Scientist: A methionine on one helix of the target sits among several side chains of our nanobody. The target is a bacterial response regulatory domain-containing protein.

Its sequence is: MPKVLLVEDDEMLHGMYTQKFKTQGYEVVSAYNGADGIKLAEAEHPDVILLDVIMPKMDGFVALKKLRKGSTTAKIPVILLTNLGQEEDVRKGRELGADDYFIKANHTPTEVVEKVKALLNK

The starting nanobody is: EVQLVESGGRLVRTGGSLRLSCAASGSLSSMELVGWFRQAPGKEREVVALIFIRTDITWHADFVKGRFTISRDNAKNTVYLQMNSLKPEDTAVYYCAAREIGKSPHYWGQGTQVTVSS

The predicted pose of the binder on its target:
């Protein structure tokens, strides 16, 4: 059973994505901020991380940078999920090593699951 | 500050229908995301349906799929939950929640009670 770490502080979006991934056969590990996301990435060894950029305590860019420096987490695929769609934010995510960048308001949960499936099939 | 007021909750029989309303004190155009949650006694609250205001993308939880429909009326600054084929397990307090563009946390309404009798 593939394991998704969902790092998302918004209760509405967190519930929506959790339900969608579970019905598609994923185990879902939940974090509600970047720091907890890093801890759980190390502890749970997920197959993919869905990471919001704008979060309290530690934003997703900082969290991604830390994940890429961690010996056990550096190669875990990361998809940034965000409401930020500006070109500079997309470029920053790619420069920090994100595998993909997804604007939440523009995509259904099904489309997000399809991206994760594609990423994991490489 | 936005205020959300739910209405429409009442007692209905199994198989019945009900429409909940969530009236916002401000314009829906300032909202990013509006949704319905429910909380049954002794359970954690759970998301039922969401709508992204800018794109009209909607999502419905699988436990209500095909029975409930979220919609909105921008002129009335109101979001609706049409509830059909109601079951006793749909009994809960239903809450409206909204998030403004670029803002956290959510605004929450006070809730409206829905009771479905067998």
């Amino acid at each position: 059973m593939p394991k998704v770490l969902l790092v998302e502080d918004d209760e509405m979006l967190h519930g929506m994505y959790t339900q969608k991934f579970k019905t598609q056969g994923y185990e879902v590990v939940s974090a509600y901020n970047g720091a907890d996301g890093i801890k759980l990435a190390e502890a749970e060894h997920p197959d993919v991380i869905l990471l919001d950029v704008i979060m309290p305590k530690m934003d997703g860019f900082v969290a991604l940078k830390k994940l890429r420096k961690g010996s056990t987490t550096a190669k875990i695929p990361v998809i940034l999920l965000t409401n930020l769609g500006q070109e500079e934010d997309v470029r920053k995510g790619r420069e920090l090593g994100a595998d993909d960048y997804f604007i939440k308001a523009n995509h259904t949960p099904t489309e997000v699951v399809e991206k994760v499936k594609a990423l994991l099939n490489k | 500050e936005v205020q959300l007021v739910e209405s429409g909750g009442r007692l209905v029989r199994t198989g019945g229908s009900l429409r909940l309303s969530c009236a916002a004190s401000g314009s829906l155009s300032s909202m990013e995301l509006v949704g319905w949650f429910r909380q049954a006694p002794g359970k954690e609250r759970e998301v039922v349906a969401l709508i992204f205001i800018r794109t009209d993308i909607t999502w419905h939880a699988d436990f209500v799929k095909g029975r409930f429909t979220i919609s909105r009326d921008n002129a009335k600054n109101t979001v609706y939950l049409q509830m059909n084929s109601l079951k006793p397990e749909d009994t809960a307090v239903y809450y409206c929640a909204a998030r403004e563009i670029g803002k956290s946390p959510h605004y929450w309404g006070q809730g409206t009670q829905v009771t479905v009798s067998s």

How should I picture the site?

Colleague: That residue is the target's Met12, with acidic Asp10 and Glu11 on one side and nonpolar Leu13 and Met16 on the other. The binder's CDR2 loop also reaches the target stretch from Lys104 to Pro109. All structures and outcomes here are computed predictions, with no assay behind them. Numbering runs sequentially along each chain, without an antibody scheme, and each mutant is compared with the parent sequence, the best design up to that point.

Scientist: What happens on changing glutamate 32 to asparagine and valine 34 to isoleucine in CDR1?

Colleague: Glu32 hydrogen-bonds to the target's Asn83, while Val34 only grazes its Met12. The mutant is a poorer predicted binder. Neither new residue keeps a steady contact. Asparagine may be too short to reach Asn83, though either change could be responsible.

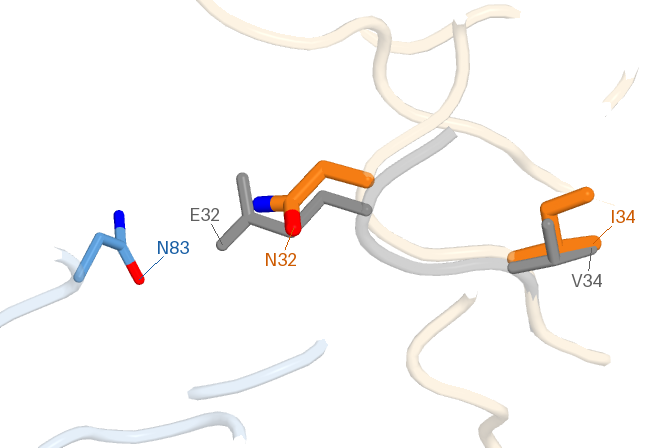
Glutamate 32 to asparagine and valine 34 to isoleucine with target Asn83, showing old side chains in gray, new ones in orange and target residues in blue. Throughout, dashed lines are the polar contacts of just the one model drawn; the text counts only contacts that most of the models share.

Scientist: And tryptophan 59 to tyrosine, in CDR2?

Colleague: Trp59 rests against the target's Met16, Gln19 and Pro109. With tyrosine, the design is a better predicted binder and becomes the parent sequence. Tyr59 still touches Met16 and Pro109 and now hydrogen-bonds to Gln19. A ring with a polar tip probably suits this nonpolar patch bordered by an amide.

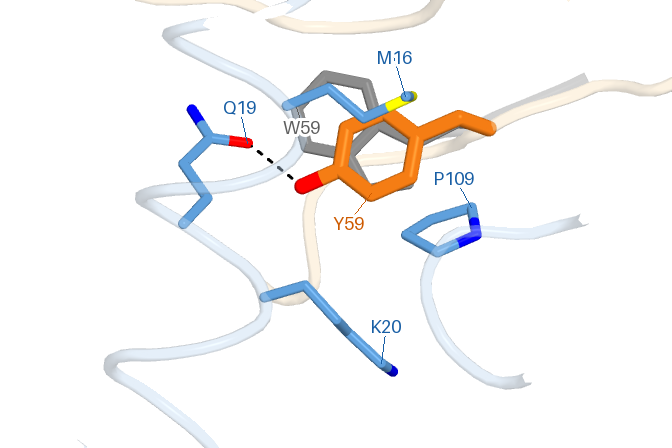
Tryptophan 59 to tyrosine, with target Met16, Gln19, Lys20 and Pro109.

Scientist: What about arginine 54 to phenylalanine with tyrosine 59 to leucine?

Colleague: Arg54, also in CDR2, brushes the target's Ala105 and Asn106, and Tyr59 has the contacts just described. This is a far poorer predicted binder, with no reliable docking arrangement. Leucine lacks both ring and hydroxyl, a plausible cost, but Phe54 may contribute.

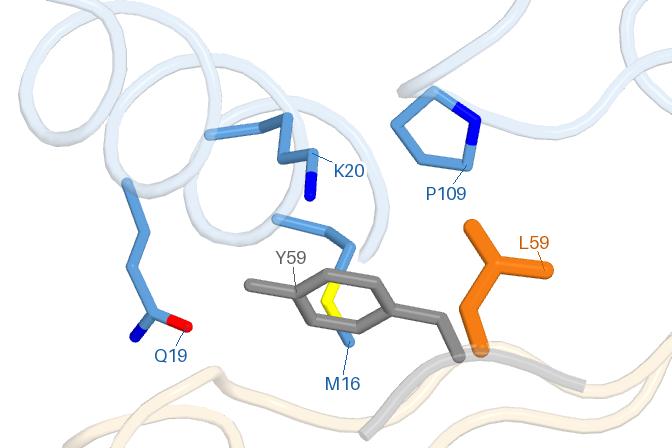
Tyrosine 59 to leucine, with target Met16, Gln19, Lys20 and Pro109.

Scientist: Suppose we change glutamate 32 to aspartate and leucine 50 to tryptophan.

Colleague: Glu32 touches the target's Asn83, and Leu50 in CDR2 lies against its Met12 and Met16. The result is a much poorer predicted binder that cannot be placed with confidence. Tryptophan may be too bulky beside the methionines, although the shorter acid is not tested separately.

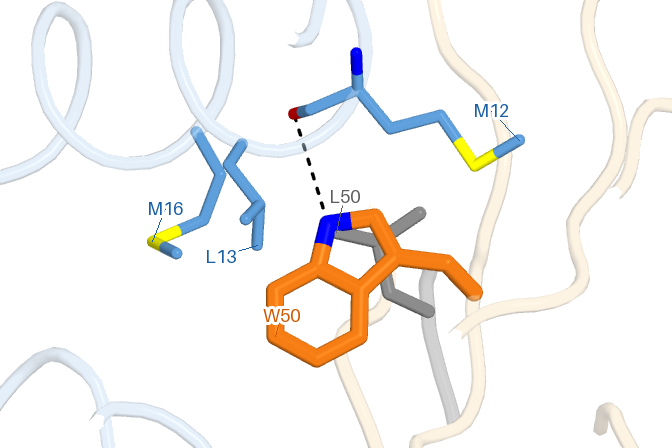
Leucine 50 to tryptophan, with target Met12, Leu13 and Met16.

Scientist: How about phenylalanine 52 to glycine and arginine 99 to serine?

Colleague: Phe52 in CDR2 spans the target's Leu13, Met16, Lys104 and Ala105, while Arg99 in CDR3 forms a salt bridge with its Asp10. Together the changes give a far poorer predicted binder, without a dependable structure. Removing a broad nonpolar surface and a charge pair at once probably leaves too little support.

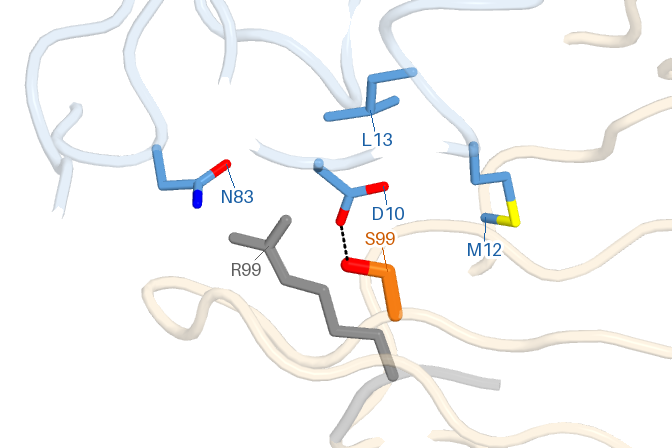
Arginine 99 to serine, with target Asp10, Met12, Leu13 and Asn83.

Scientist: And glycine 35 to valine with tyrosine 59 to lysine?

Colleague: Gly35 in CDR1 just reaches the target's Met12, and Tyr59 meets its Met16, Gln19 and Pro109. This mutant is a much poorer predicted binder, and its placement is uncertain. Valine might crowd Met12, and lysine might bring an unwelcome charge to the nonpolar patch.

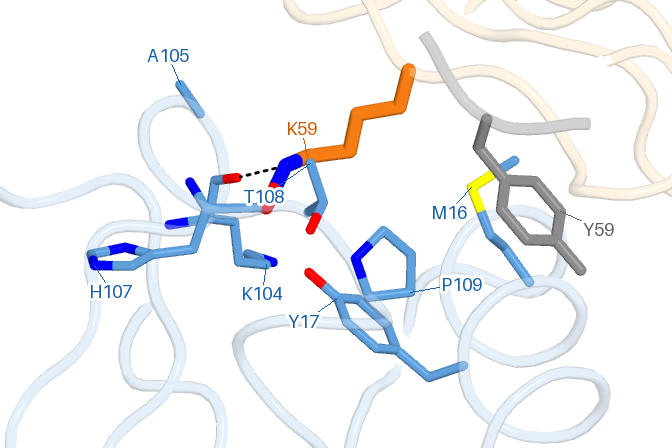
Tyrosine 59 to lysine, with target residues including Met16, Tyr17 and Pro109.

Scientist: What comes of isoleucine 57 to valine and histidine 106 to asparagine?

Colleague: Ile57 in CDR2 touches the target's Asn106, His107 and Thr108. The binder's His106, in CDR3, hydrogen-bonds to target Asp10 and also touches Glu11 and Met12. The mutant is a better predicted binder, so both changes carry forward. Val57 gives up His107, while the binder's new Asn106 keeps the Asp10 bond and the Met12 contact. Framework Asp62 gains a salt bridge to target Lys20. Smaller side chains may let the surfaces settle together, but neither change earns the credit alone.

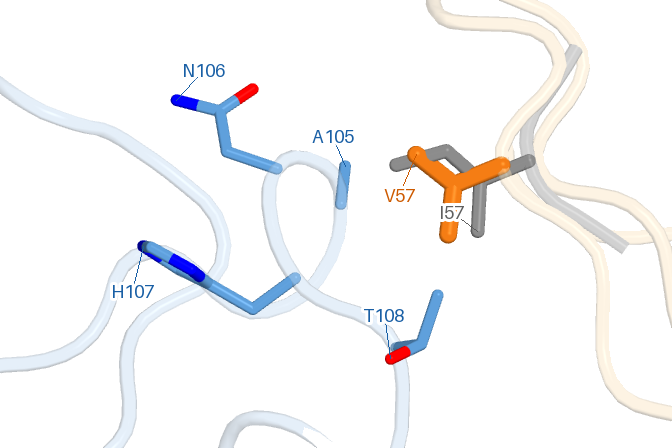
Isoleucine 57 to valine, with target Ala105 through Thr108.

Scientist: What if we now change tyrosine 59 to tryptophan and asparagine 106 to histidine?

Colleague: Tyr59 here touches the target's Met16, Lys20 and Pro109 and bonds to Gln19; the binder's Asn106 engages Asp10 and Met12. Restoring the starting residues makes a poorer predicted binder. Histidine touches more of the target, but tryptophan loses the Gln19 hydrogen bond, which fits the earlier preference for tyrosine.

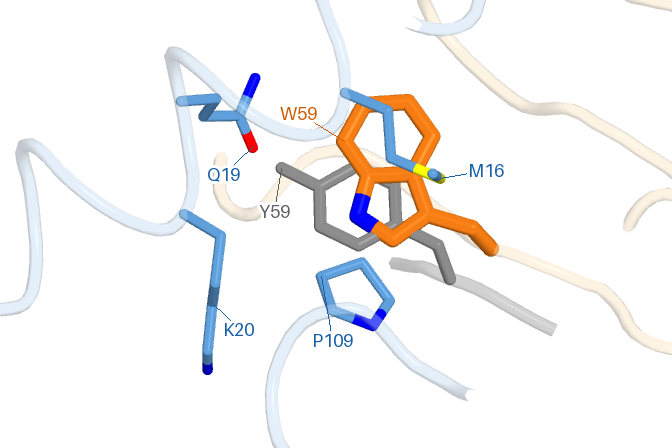
Tyrosine 59 to tryptophan, with target Met16, Gln19, Lys20 and Pro109.

Scientist: How do valine 57 to methionine and lysine 103 to glycine fare?

Colleague: Val57 sits against the target's Asn106 and Thr108, and Lys103 in CDR3 against the target's Ile54. This is a better predicted binder and the new parent sequence. Met57 lies on target His107 and Thr108, Gly103 has no lasting contact, and the binder's Arg54 now reaches target Leu84. Flexible methionine may follow the target loop more closely, or removing the lysine may help.

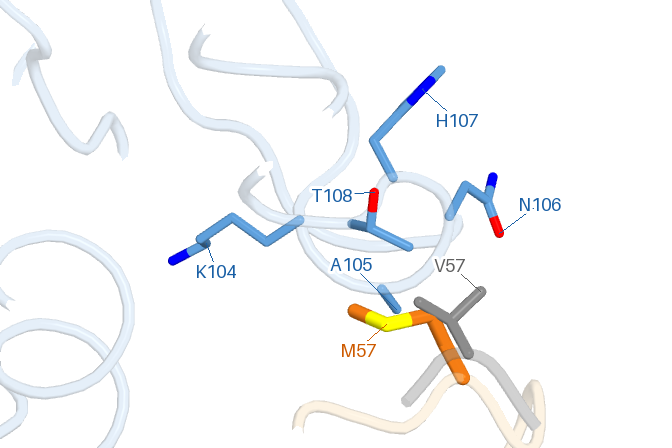
Valine 57 to methionine, with target Lys104 through Thr108.

Scientist: And methionine 57 to phenylalanine with asparagine 106 to lysine?

Colleague: Met57 has those loop contacts, and the binder's Asn106 bonds to target Asp10 beside Met12. The pair yields a far poorer predicted binder. Phe57 meets target Thr108 and Pro109, while Lys106 only skims the acidic residues despite its positive charge. The binder's Thr55 also loses its bond to the backbone of target Ala105. The missing hydrogen bonds may explain the drop.

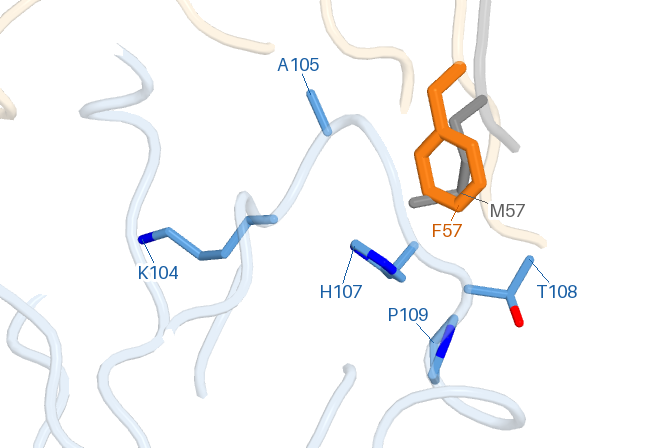
Methionine 57 to phenylalanine, with target residues including His107, Thr108 and Pro109.

Scientist: What does methionine 57 to asparagine do alone?

Colleague: It replaces the side chain lying on target His107 and Thr108, and the mutant is a poorer predicted binder. Asn57 hydrogen-bonds to the backbone of target Ala105 and Asn106. Those bonds apparently do not repay the lost packing and the cost of stripping water from an amide.

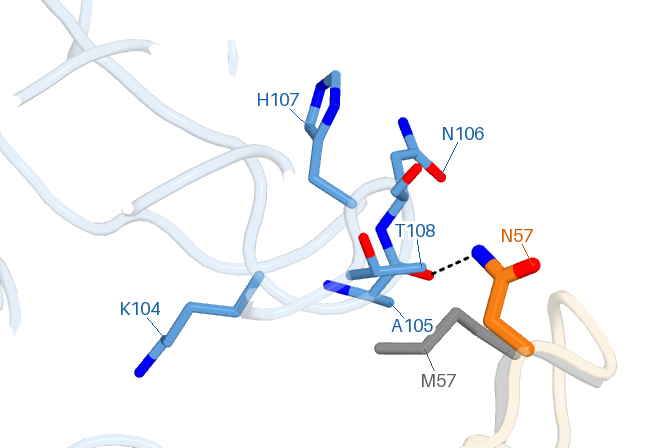
Methionine 57 to asparagine, with target Lys104 through Thr108.

Scientist: And methionine 57 to glutamate with alanine 97 to leucine?

Colleague: Met57 covers the same target loop, and Ala97 in CDR3 touches target Met12. Here we get a much poorer predicted binder, with no trustworthy model of the complex. Burying a charge could be costly, as could crowding Met12 with leucine.

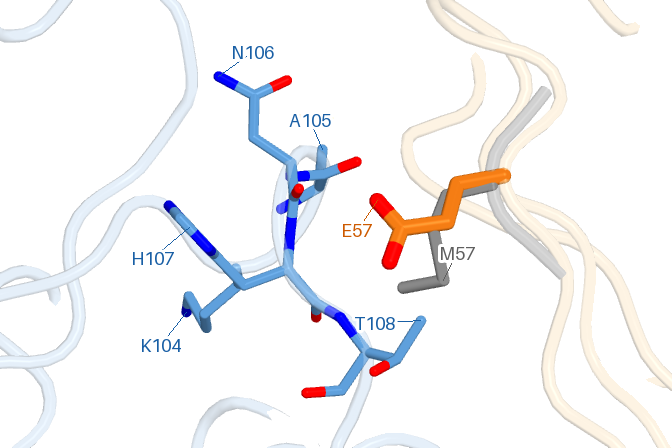
Methionine 57 to glutamate, laid onto the parent's pose, with target Lys104 through Thr108.

Scientist: What about threonine 55 to phenylalanine and tyrosine 59 to threonine?

Colleague: Thr55 in CDR2 touches the target's Leu84 and Ala105, bonding to the latter's backbone, while Tyr59 holds Met16, Gln19 and Pro109. The mutant is a far poorer predicted binder. The nanobody shifts, putting Phe55 on target His107 and Thr108, and Thr59 touches Met16 and Gln19 without a hydrogen bond. Both positions lose bonds that probably help align CDR2.

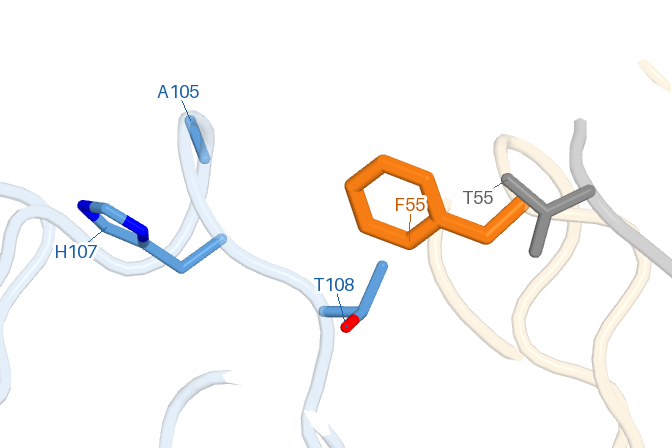
Threonine 55 to phenylalanine, with the old binder laid onto the new pose beside target Ala105, His107 and Thr108.

Scientist: Suppose we change glycine 35 to aspartate and arginine 99 to lysine.

Colleague: Gly35 lightly contacts target Met12, and Arg99 pairs with Asp10, close to the target's positive Lys104. That makes a much poorer predicted binder, whose position is unresolved. Keeping the charge at 99 is not enough here: lysine may miss arginine's geometry, or aspartate may fit badly beside Met12.

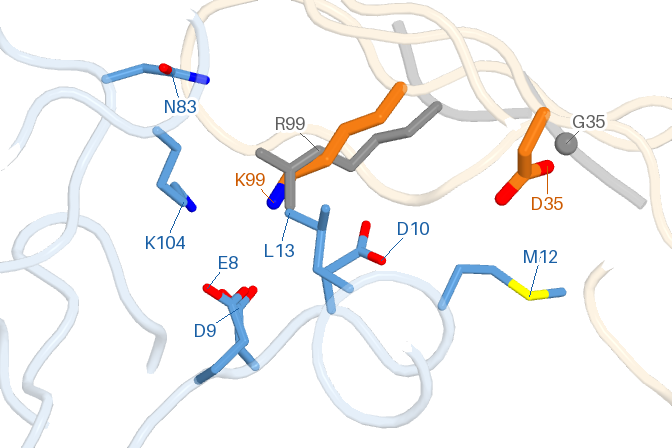
Arginine 99 to lysine and glycine 35 to aspartate, with target residues including Asp10, Met12 and Lys104.

Scientist: How about phenylalanine 52 to valine with asparagine 106 to serine?

Colleague: Phe52 bridges the target's Leu13 and Met16 to its Lys104 and Ala105; the binder's Asn106 meets Asp10 and Met12. This one is a far poorer predicted binder. Ser106 preserves both contacts, whereas Val52 retains only Ala105, so the missing ring is the likelier cause.

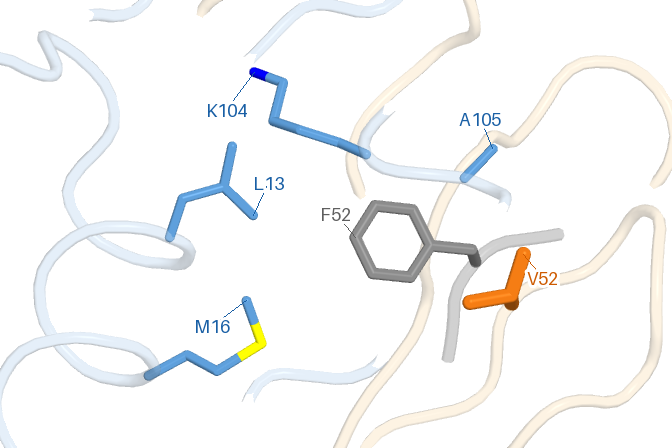
Phenylalanine 52 to valine, with target Leu13, Met16, Lys104 and Ala105.

Scientist: And phenylalanine 52 to asparagine with arginine 99 to asparagine?

Colleague: These replace that bridging ring and the salt bridge to target Asp10. The outcome is a much poorer predicted binder. Asn52 scarcely reaches target Ala105, while Asn99 hydrogen-bonds to Asp10 and touches Met12. A neutral hydrogen bond probably cannot offset losing both the packing and the charge pair.

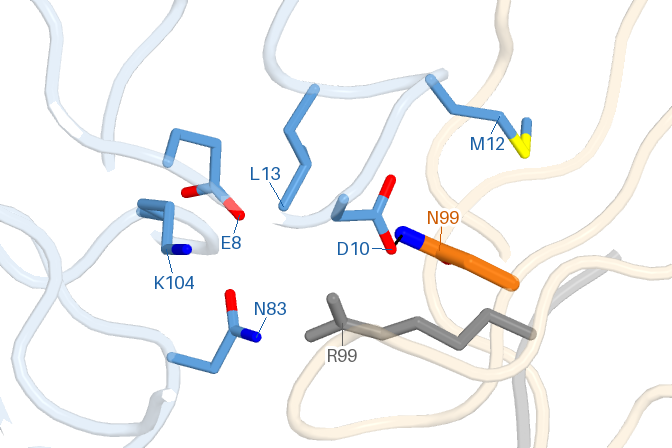
Arginine 99 to asparagine, with target residues including Asp10, Met12 and Lys104.

Scientist: What follows from leucine 33 to isoleucine?

Colleague: Leu33 in CDR1 leans on the target's Met12 and Leu13. The mutant is a comparable predicted binder, and the parent sequence stays. Ile33 touches the same residues, suggesting that this spot accepts either branching pattern.

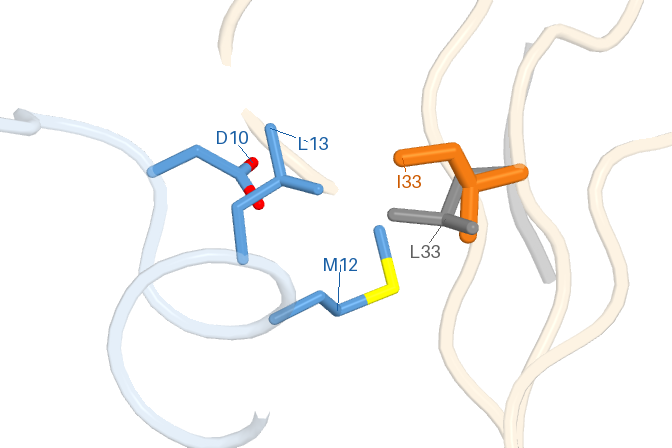
Leucine 33 to isoleucine, with target Asp10, Met12 and Leu13.

Scientist: And methionine 57 to isoleucine with tyrosine 59 to tryptophan?

Colleague: Met57 contacts target His107 and Thr108, and Tyr59 bonds to Gln19 beside Met16 and Pro109. With these starting residues back, the design is a far poorer predicted binder. Ile57 touches only target Asn106, Trp59 lacks the hydrogen bond, and the binder's Asp62 loses its salt bridge to Lys20. The cost seems to spread beyond the changed positions.

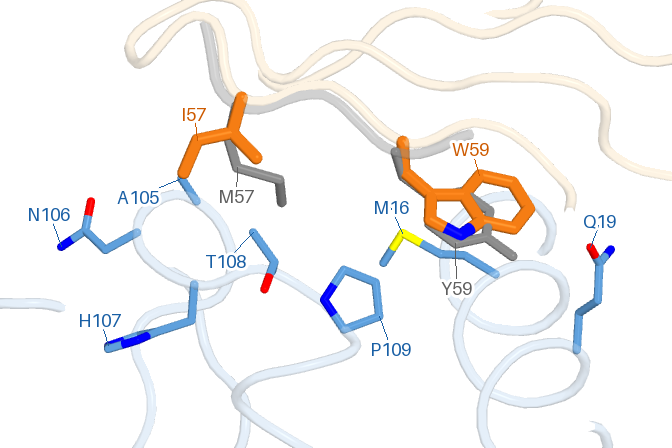
Tyrosine 59 to tryptophan and methionine 57 to isoleucine, with target Met16, Gln19 and Ala105 through Pro109.

Scientist: What about leucine 50 to isoleucine and alanine 98 to leucine?

Colleague: Leu50 rests on the target's Met12 and Met16, while Ala98 in CDR3 hardly meets Met12. As a predicted binder the mutant is about equal, and neither change is kept. Ile50 holds both methionines and Leu98 remains marginal, which probably explains the tolerance.

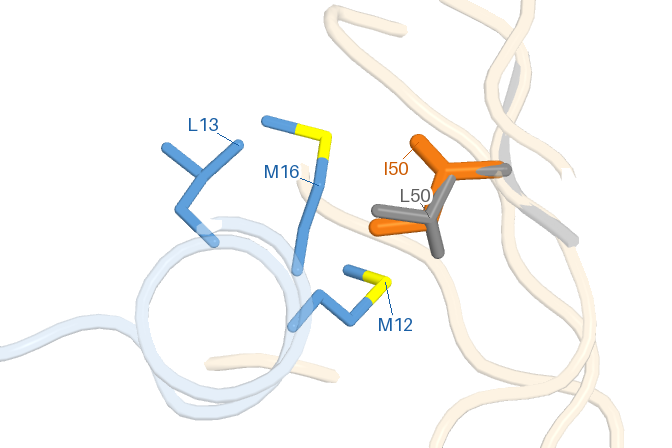
Leucine 50 to isoleucine, with target Met12, Leu13 and Met16.

Scientist: Which design comes out best overall?

Colleague: The one combining isoleucine 57 to methionine, tryptophan 59 to tyrosine, lysine 103 to glycine and histidine 106 to asparagine. It is a far better predicted binder than the start, with a confidently modelled interface.

Its sequence is: EVQLVESGGRLVRTGGSLRLSCAASGSLSSMELVGWFRQAPGKEREVVALIFIRTDMTYHADFVKGRFTISRDNAKNTVYLQMNSLKPEDTAVYYCAAREIGGSPNYWGQGTQVTVSS

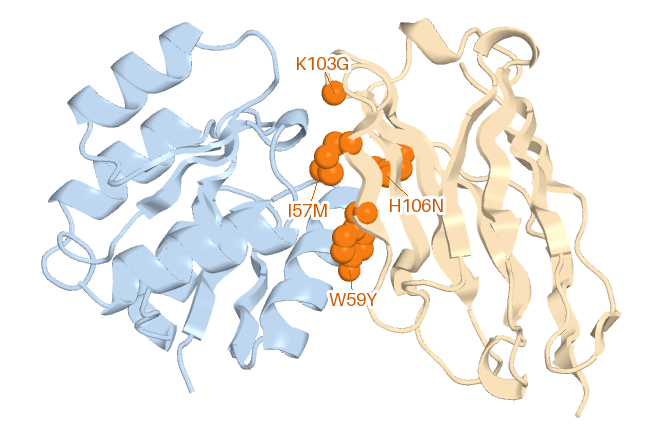
The whole final complex, with the target pale blue, the binder pale orange and side chains that differ from the start as orange spheres.

Scientist: So what does this target want from a binder?

Colleague: The predictions favor nonpolar cover for its Met12, Leu13 and Met16, from leucine or isoleucine at binder positions 33 and 50 and phenylalanine at 52. They favor tyrosine at 59 for packing plus a bond to target Gln19, and flexible, nonpolar methionine at 57 against target His107 and Thr108.

Around that core, the binder's Arg99 and Asn106 engage target Asp10, and Thr55 bonds to the backbone of target Ala105. Framework Arg45 and Asp62 pair with target Glu11 and Lys20, though no mutant tests them.

The predictions argue against losing the ring at 52 or 59, tryptophan at 59, polar residues at 57, lysine at 106, replacing Arg99, and extra bulk at 35, 50, 55 or 97. Most of those warnings come from paired changes, so the firmest preferences are tyrosine over tryptophan at 59 and methionine over asparagine at 57.